# Side-chain changes in a minibinder against a DUF659 domain-containing protein

The target is a DUF659 domain-containing protein from Rhizophagus irregularis.

Target sequence: MTPTREEYLYKLVDLSENSHTANYVAQVVGEIIEKLDQIKYQRLCIAHAVNLIACDIVKESFGDRLLRKVNTLGSFFKSSHQAGAKLTQLIKENNIRGGGIKLYCKTRWTTASDSVDSIIRLETVLEQIITNDSNLLNDKVKRVIQTRNFFSDLRILSFVLNPLRKAVLALESKSATLGDCFLSLI

Starting binder sequence: DDSSLSIFIIIASAVTVVLAFVLSGGGSEEEREIALEEINKLKKKFPDHPRVQRILKRAEEILKLT

This is the structural model for those sequences.
């Protein structure tokens, strides 16, 4: 078990009992700072491992095929003025929060989570376009939207990617916050 | 197609267990040992799948650090 708040509180109580020696105070503060640095290093190692897992997940066959379809949709709606305008219109009419399709960038796996979620939010709108305005879509885009289990598969991928992103953010935030909080107390 | 989803779900389940340890600040030593044993069983199930092996090895490393 890594050091806890209780362990640091114990060291602060010990300082109050030995408050008369400057050398003792410096030693205890130094030990606390070194322990916090070890915890920070450990959390960054875990964050790195989580990032590598996420990269491998999006490259695995299931994730890779889905993300290629996601990019087909994103590229099309960004490049087609008519389809893009219709999408924007329907987003407003259906009061969909979060805006339109977000593109996936292969160099940052966290964009995959955002991109997948953007398309999940637009499921109803994309189905409306298929039903009412299919002439705005090319055959490739139609096949993607009409792929059996496309949206349910996106939800499976999102279910896995969202916790991974939250874990990385939490690990990186805690590493910075713990050290900063302790130093601000001195 | 169906096999790729099955592999993905197995990997996702293992990763989800590891993330529960990370986000909760760790579990009991007994819970960690059970999770490590299940990861080792999965590593043996997919001996010829390098990406799955890498993912499972990293999950194991995370459990040992938490």
């Amino acid at each position: 078990m890594t050091p806890t708040r209780e362990e640091y509180l114990y060291k602060l109580v010990d300082l109050s009992e030995n408050s008369h020696t400057a050398n003792y105070v410096a030693q205890v503060v130094g030990e606390i700072i070194e322990k916090l640095d070890q915890i920070k290093y450990q959390r960054l190692c875990i964050a790195h491992a989580v990032n590598l897992i996420a990269c491998d997940i999006v490259k695995e066959s299931f994730g890779d095929r889905l993300l290629r379809k996601v990019n087909t949709l994103g590229s099309f709606f960004k490049s087609s003025h008519q389809a893009g305008a219709k999408l924007t219109q329907l987003i407003k009419e259906n009061n969909i929060r979060g805006g339109g399709i977000k593109l996936y960038c292969k160099t940052r796996w966290t964009t995959a989570s955002d991109s997948v979620d953007s398309i999940i939010r637009l499921e109803t709108v994309l189905e409306q376009i298929i039903t009412n305005d299919s002439n705005l879509l090319n055959d490739k885009v139609k096949r993607v939207i009409q792929t059996r289990n496309f949206f349910s598969d996106l939800r499976i991928l999102s279910f896995v990617l969202n916790p991974l992103r939250k874990a990385v953010l939490a690990l990186e935030s805690k590493s910075a916050t713990l050290g900063d909080c302790f130093l601000s107390l001195i | 197609d169906d096999s790729s989803l099955s592999i993905f779900i197995i990997i996702a389940s293992a990763v989800t267990v590891v993330l529960a340890f990370v986000l909760s600040g760790g579990g009991s030593e007994e819970e960690r040992e059970i999770a490590l044993e299940e990861i080792n069983k999965l590593k043996k199930k997919f001996p010829d799948h390098p990406r799955v092996q890498r993912i499972l090895k990293r999950a194991e490393e995370i459990l040992k650090l938490t």

All structures and outcomes below are computed predictions, and none comes from a laboratory measurement.

1. Changing binder isoleucine 11 to glutamate and leucine 65 to isoleucine greatly reduces predicted binding. In the baseline, here the starting design, Ile11 has no lasting target contact, while Leu65 in helix 3 lies against the target's Gln42 and Ile46 and hydrogen-bonds to Gln42 through its backbone. The mutant cannot be placed reliably. A new charge in hydrophobic helix 1 or an ill-fitting branch at position 65 could be responsible.

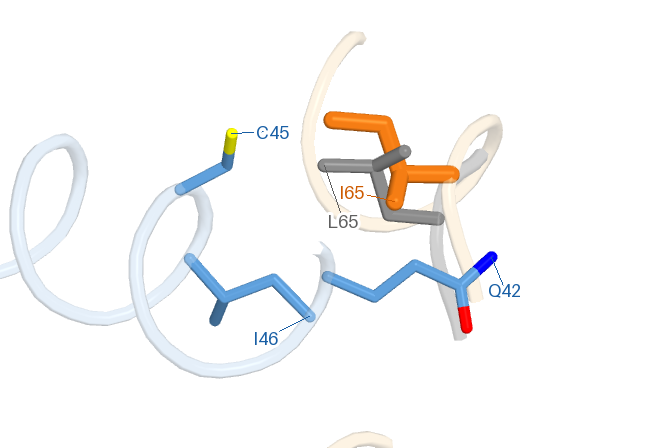
Leucine 65 to isoleucine beside target Gln42, Cys45 and Ile46, with the old side chain gray, the new one orange and target residues blue. Only one of the repeated predictions is pictured each time, with dashes for its possible hydrogen bonds; the text counts only contacts that most of the models share.

2. With serine 4 to threonine and phenylalanine 8 to isoleucine, the mutant is expected to be a much weaker binder. Baseline Ser4 hydrogen-bonds to target Arg65, and Phe8 sits among the target's Ile57, Phe62, Ile156, Leu157 and Val160. No dependable binding position emerges. Threonine keeps a hydroxyl, so the likelier cause is that isoleucine cannot fill the ring's hydrophobic pocket.

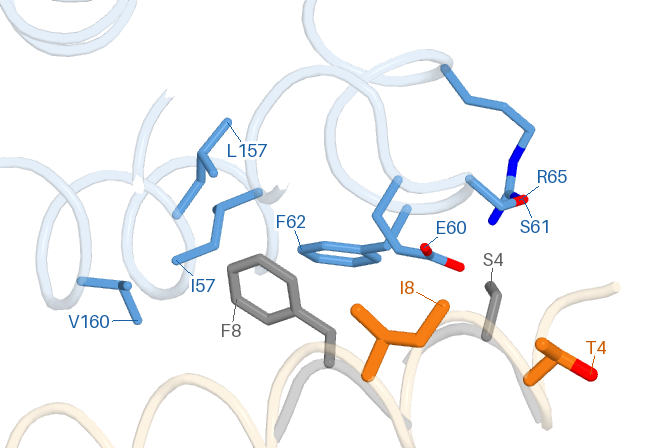
Phenylalanine 8 to isoleucine and serine 4 to threonine, overlaid on the baseline pose near target Ile57, Phe62, Arg65, Leu157 and Val160.

3. Phenylalanine 8 to valine, paired with isoleucine 62 to methionine, has a strongly negative predicted effect. Binder Ile62 normally rests against target Ile46 and Ala49, but the mutant's contacts are too uncertain to read. Valine probably leaves much of the Phe8 pocket empty, although the flexible methionine may also contribute.

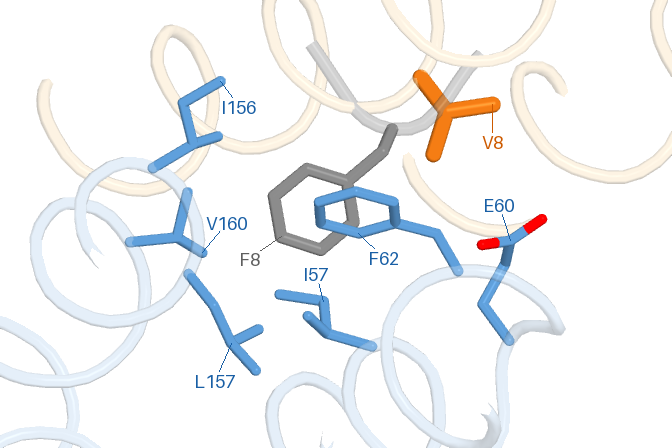
Phenylalanine 8 to valine among target Ile57, Phe62, Ile156, Leu157 and Val160.

4. Predicted binding falls sharply for alanine 12 to valine with valine 22 to glutamine. Both lie in helix 1, Ala12 against target Val160 and Val22 against target Ile46 and Leu171. The mutant finds no trustworthy position. Valine may crowd a close approach, and glutamine brings a polar amide to a nonpolar patch.

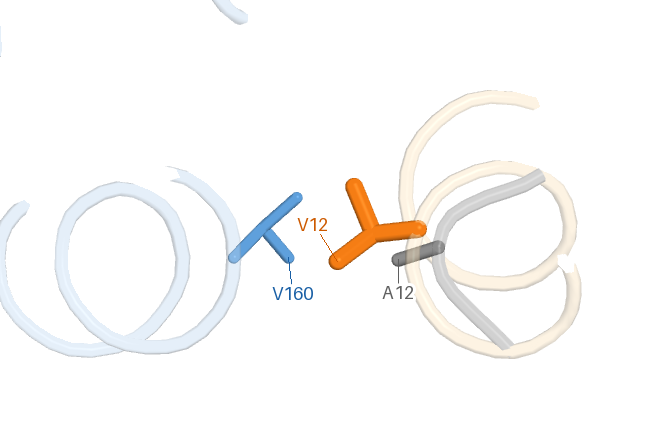
Alanine 12 to valine, overlaid on the baseline pose beside target Val160.

5. Leucine 5 to methionine with arginine 54 to glutamine is expected to give a far weaker binder. Baseline Leu5 contacts target Phe62, and Arg54 in helix 3 forms a salt bridge with target Asp56. The mutant's placement is unresolved. Neutral glutamine cannot keep the charge pair, but its effect is not separated from that of methionine.

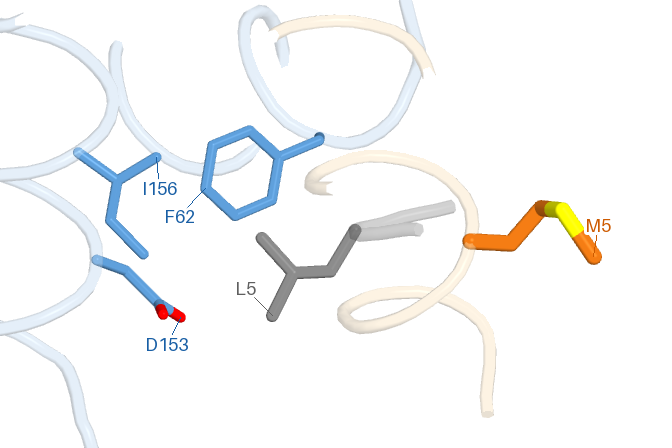
Leucine 5 to methionine near target Phe62, Asp153 and Ile156.

6. For leucine 5 to arginine and arginine 51 to glycine, the predicted effect is large and negative. Baseline Arg51 lies along the target's Asp56, Lys59 and Glu60, forming salt bridges with both acids. No reliable complex results. Glycine removes those bridges, and the new arginine puts a charge where leucine met target Phe62, so both changes plausibly hurt.

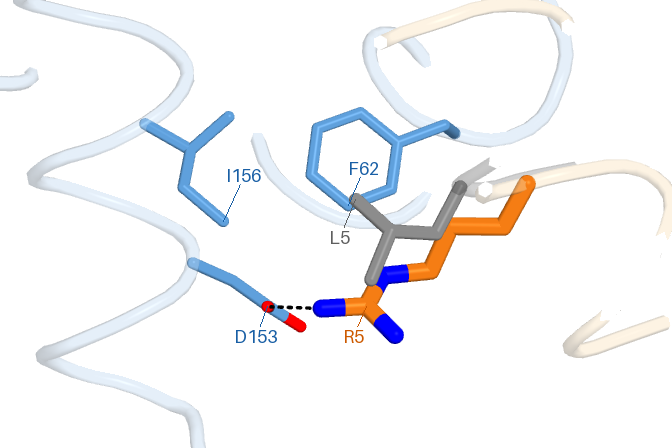
Leucine 5 to arginine near target Phe62, Asp153 and Ile156.

7. With threonine 16 to leucine and leucine 23 to methionine, predicted binding is greatly improved. Thr16 had no persistent contact, whereas Leu16 reaches target Pro163. Met23 keeps leucine's contact with target Ala167 and extends to Leu171. Binder Leu19 shifts from Pro163 to Ala167, Val22 loses Leu171, and Ser4 gains target Phe62. Fuller hydrophobic coverage of this target helix probably explains the gain, though neither change is tested alone. This mutant becomes the baseline.

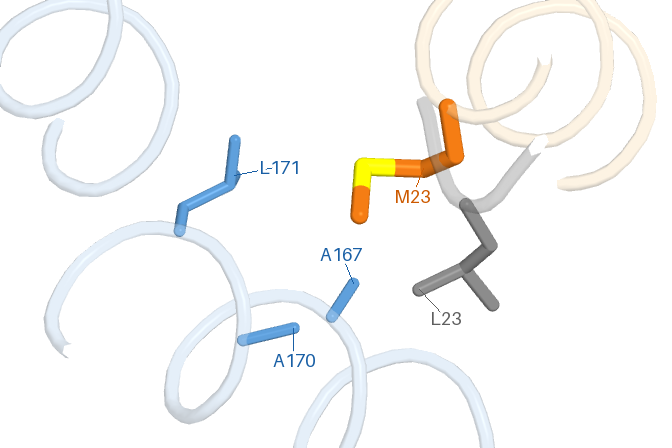
Leucine 23 to methionine beside target Ala167, Ala170 and Leu171.

8. Arginine 51 to histidine and arginine 58 to proline together reduce predicted binding. His51 stays against target Lys59 and Glu60 and hydrogen-bonds to Asp56, but the salt bridges are gone. Arg58 lay across target Leu52 and Ile53, while Pro58 meets Ala49 and Ile53. Binder Met23 also loses target Leu171. The missing charge pairs and proline's strain on helix 3 are both reasonable explanations.

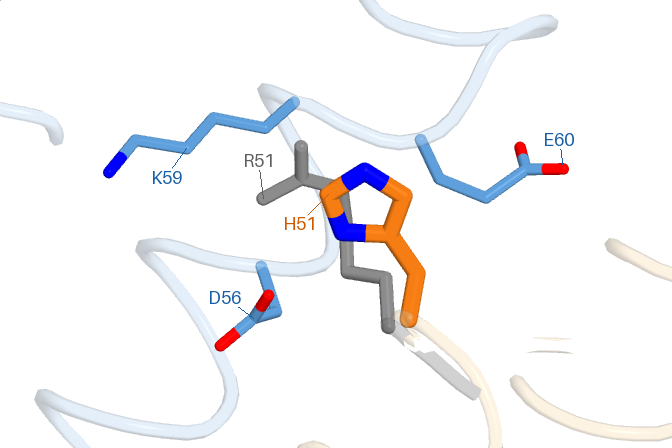
Arginine 51 to histidine beside target Asp56, Lys59 and Glu60.

9. The mutant carrying histidine 49 to aspartate and arginine 51 to serine is expected to be a weaker binder. The loop residue His49 grazed target Glu60, and Asp49 has no stable contact. Ser51 only brushes Glu60 and forms no salt bridge. Binder Ile55 and Ile62 lose target Ile53 and Ile46, respectively. Removing a positive charge and adding a negative one probably suits this acidic patch poorly.

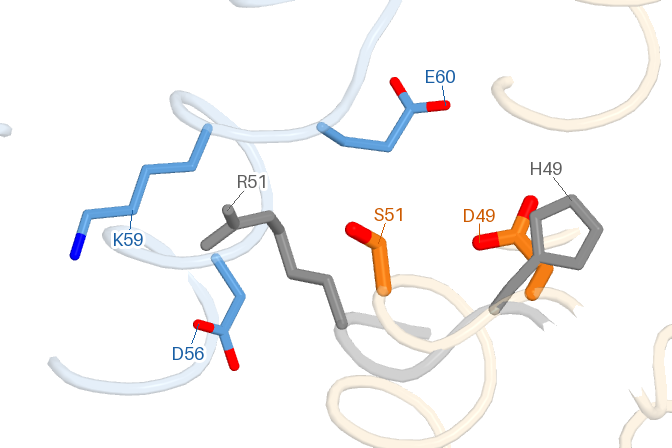
Arginine 51 to serine and histidine 49 to aspartate near target Asp56, Lys59 and Glu60.

10. Phenylalanine 8 to leucine with valine 15 to alanine has a markedly negative predicted effect. In the baseline, Phe8 occupies its pocket and Val15 contacts target Ile53. The mutant has no credible docked position. Both changes remove hydrophobic bulk from helix 1, and leucine, like isoleucine and valine, may be a poor substitute for a broad aromatic ring.

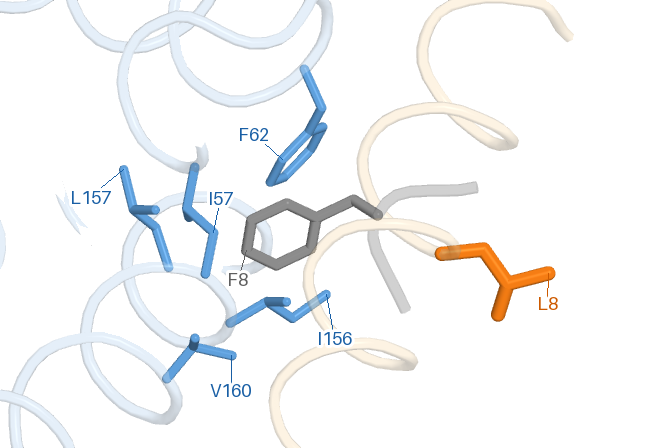
Phenylalanine 8 to leucine, overlaid on the baseline pose among target Ile57, Phe62, Ile156, Leu157 and Val160.

11. Changing isoleucine 55 to methionine and arginine 58 to isoleucine leaves predicted binding much reduced. Baseline Ile55 contacts the target's Ile53, Asp56 and Ile57, and Arg58 covers Leu52 and Ile53. The mutant cannot be positioned with confidence, so contacts do not explain the loss. Both replacements are hydrophobic, which suggests that shape or charge also matters here.

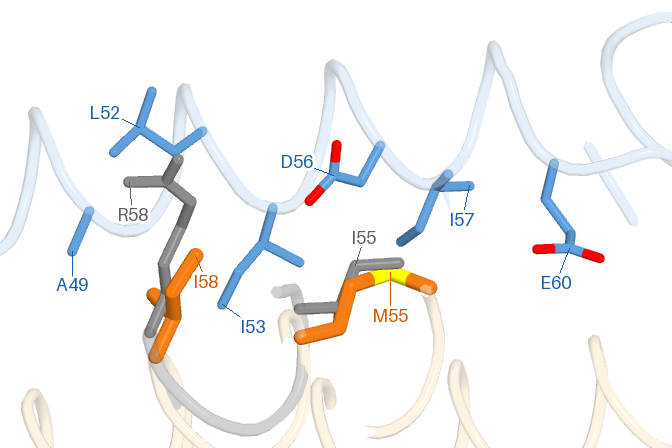
Arginine 58 to isoleucine and isoleucine 55 to methionine near target Leu52, Ile53, Asp56 and Ile57.

12. The predicted effect of arginine 51 to glycine with leucine 65 to methionine is negative. Met65 preserves leucine's backbone hydrogen bond to target Gln42 and its contacts with Cys45 and Ile46. Gly51 has only marginal contact with target Glu60. Binder His49 gains a hydrogen bond to Glu60, but Ile55 and Ile62 again lose target Ile53 and Ile46. The absent arginine and its salt bridges are the more likely cause.

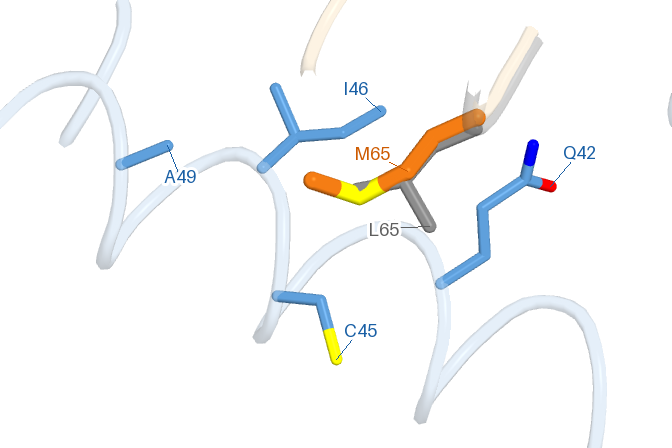
Leucine 65 to methionine beside target Gln42, Cys45, Ile46 and Ala49.

13. Arginine 51 to asparagine plus isoleucine 62 to valine is expected to yield a weaker binder. Asn51 keeps none of arginine's contacts. Where Ile62 sat firmly against target Ile46 and Ala49, the shorter Val62 only skims these and neighboring Val50 and Ile53. Lost charge pairing and looser packing could each contribute.

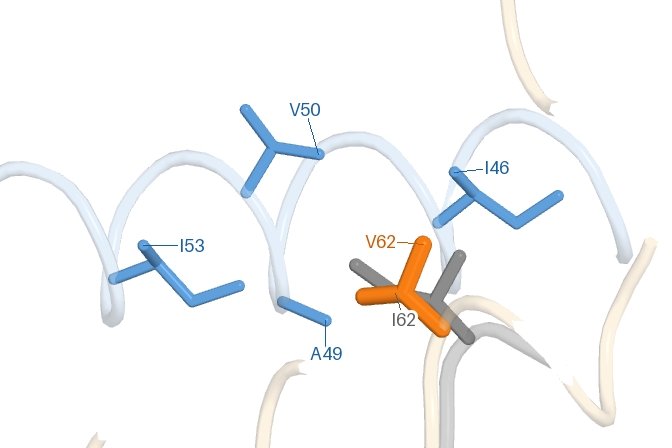
Isoleucine 62 to valine near target Ile46, Ala49, Val50 and Ile53.

14. With valine 15 to proline and histidine 49 to asparagine, predicted binding is severely reduced. Pro15 still meets target Ile53, and Asn49 grazes Glu60 as histidine did. Elsewhere, binder Ile55 loses target Ile53 and Ile57, Ser4 loses Phe62, and Leu16 gains Leu164. These shifts hardly explain so large a drop. Proline may distort helix 1 by breaking its backbone hydrogen bonding.

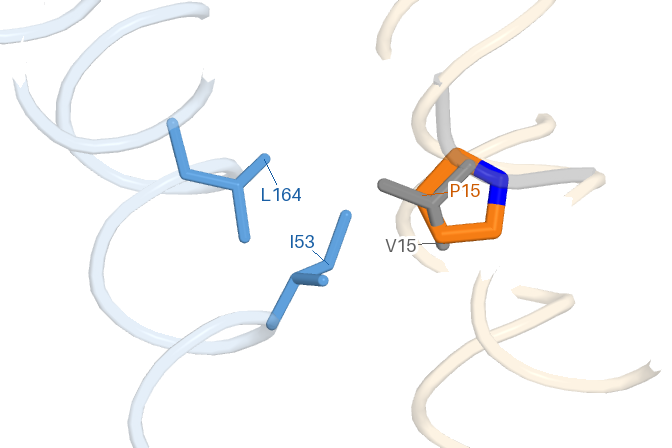
Valine 15 to proline beside target Ile53 and Leu164.

15. Isoleucine 9 to lysine with alanine 59 to threonine has a positive predicted effect. Ile9 made no regular contact, and Lys9 lightly touches target Ile156. Thr59, like alanine, is only in glancing contact with target Ile53. Binder Leu16 gains target Leu164, while Ile55 loses Ile53. The contacts offer no clear explanation, though lysine may suit the interface edge better than an exposed isoleucine. Both changes enter the baseline.

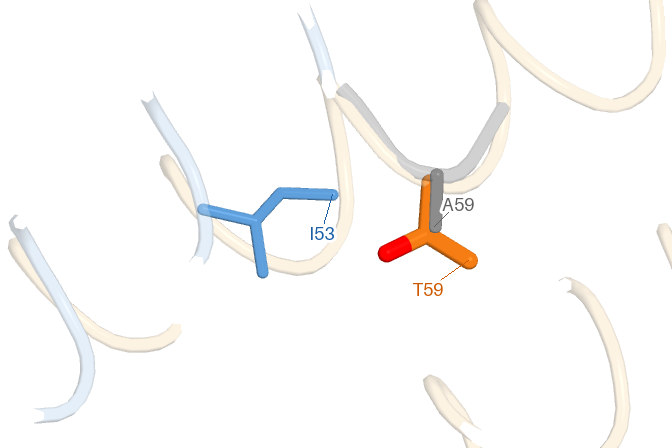
Alanine 59 to threonine beside target Ile53.

16. The mutant with alanine 12 to serine and isoleucine 62 to leucine is expected to be a stronger binder. Ser12 remains small and keeps the contact with target Val160. Leu62 retains target Ile46 and Ala49 and adds Val50 and Ile53. Binder Val15, Val22 and Ile55 gain target Ile57, Ile46 and Glu60, respectively. Leucine, branching farther from the backbone, may fit this surface better, although serine could share the credit. Both changes are carried forward.

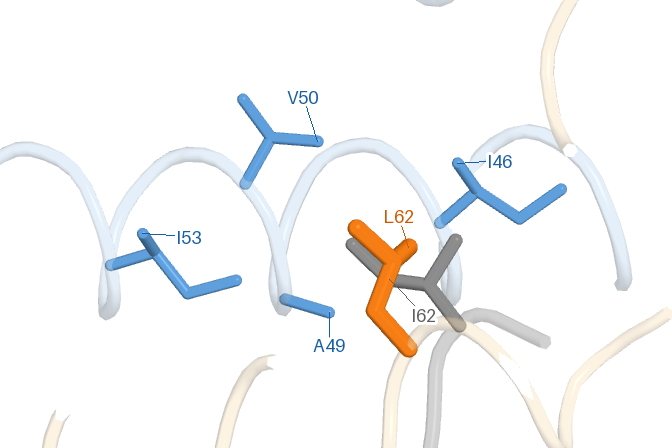
Isoleucine 62 to leucine among target Ile46, Ala49, Val50 and Ile53.

17. Phenylalanine 8 to glycine with leucine 16 to phenylalanine cuts predicted binding steeply. In the baseline, Phe8 fills its pocket and Leu16 spans the target's Val160, Pro163 and Leu164. No convincing complex is predicted. Glycine presumably empties the pocket and loosens the helix, and the ring at position 16 may be too bulky.

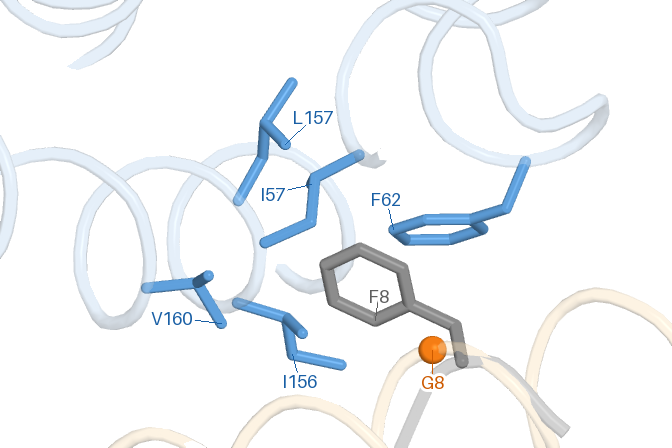
Phenylalanine 8 to glycine among target Ile57, Phe62, Ile156, Leu157 and Val160.

The best design overall is mutant 16, which carries Lys9, Ser12, Leu16, Met23, Thr59 and Leu62. Its interface is modelled with confidence, and it is expected to be a much stronger binder than the starting design.

Final binder sequence: DDSSLSIFKIISSAVLVVLAFVMSGGGSEEEREIALEEINKLKKKFPDHPRVQRILKRTEELLKLT

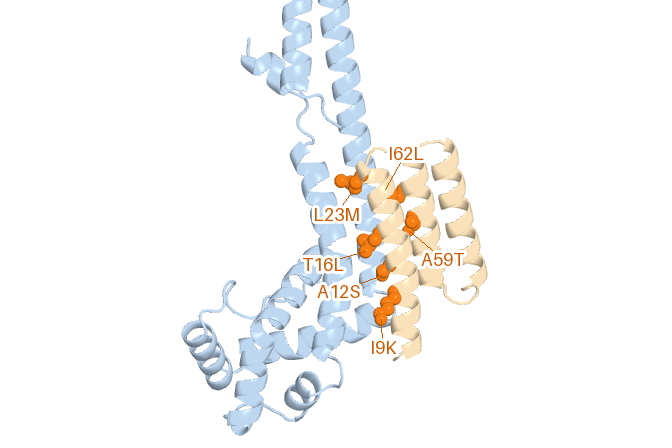
The final complex, with the target pale blue, the binder pale orange and side chains that differ from the start shown as orange spheres.

The predictions favor a broad hydrophobic face with positive charges along one edge, although every change is tested in a pair, so individual preferences are inferred. In binder helix 1, they favor an aromatic Phe8 in the pocket around target Phe62 and Leu157, a small residue at 12 against target Val160, and nonpolar side chains at 5, 15, 19 and 22. Leu16 and Met23 extend this coverage along the target from Val160 to Leu171.

In binder helix 3, they favor Ile55 against target Ile57, and Leu62 and Leu65 around target Ile46. Arginines at 51, 54 and 58 suit the acidic edge, where each forms a salt bridge with target Asp56 in the final design. The predictions argue against shrinking Phe8, replacing these arginines, putting proline within either contact helix, or placing charged or bulky polar groups on the hydrophobic face.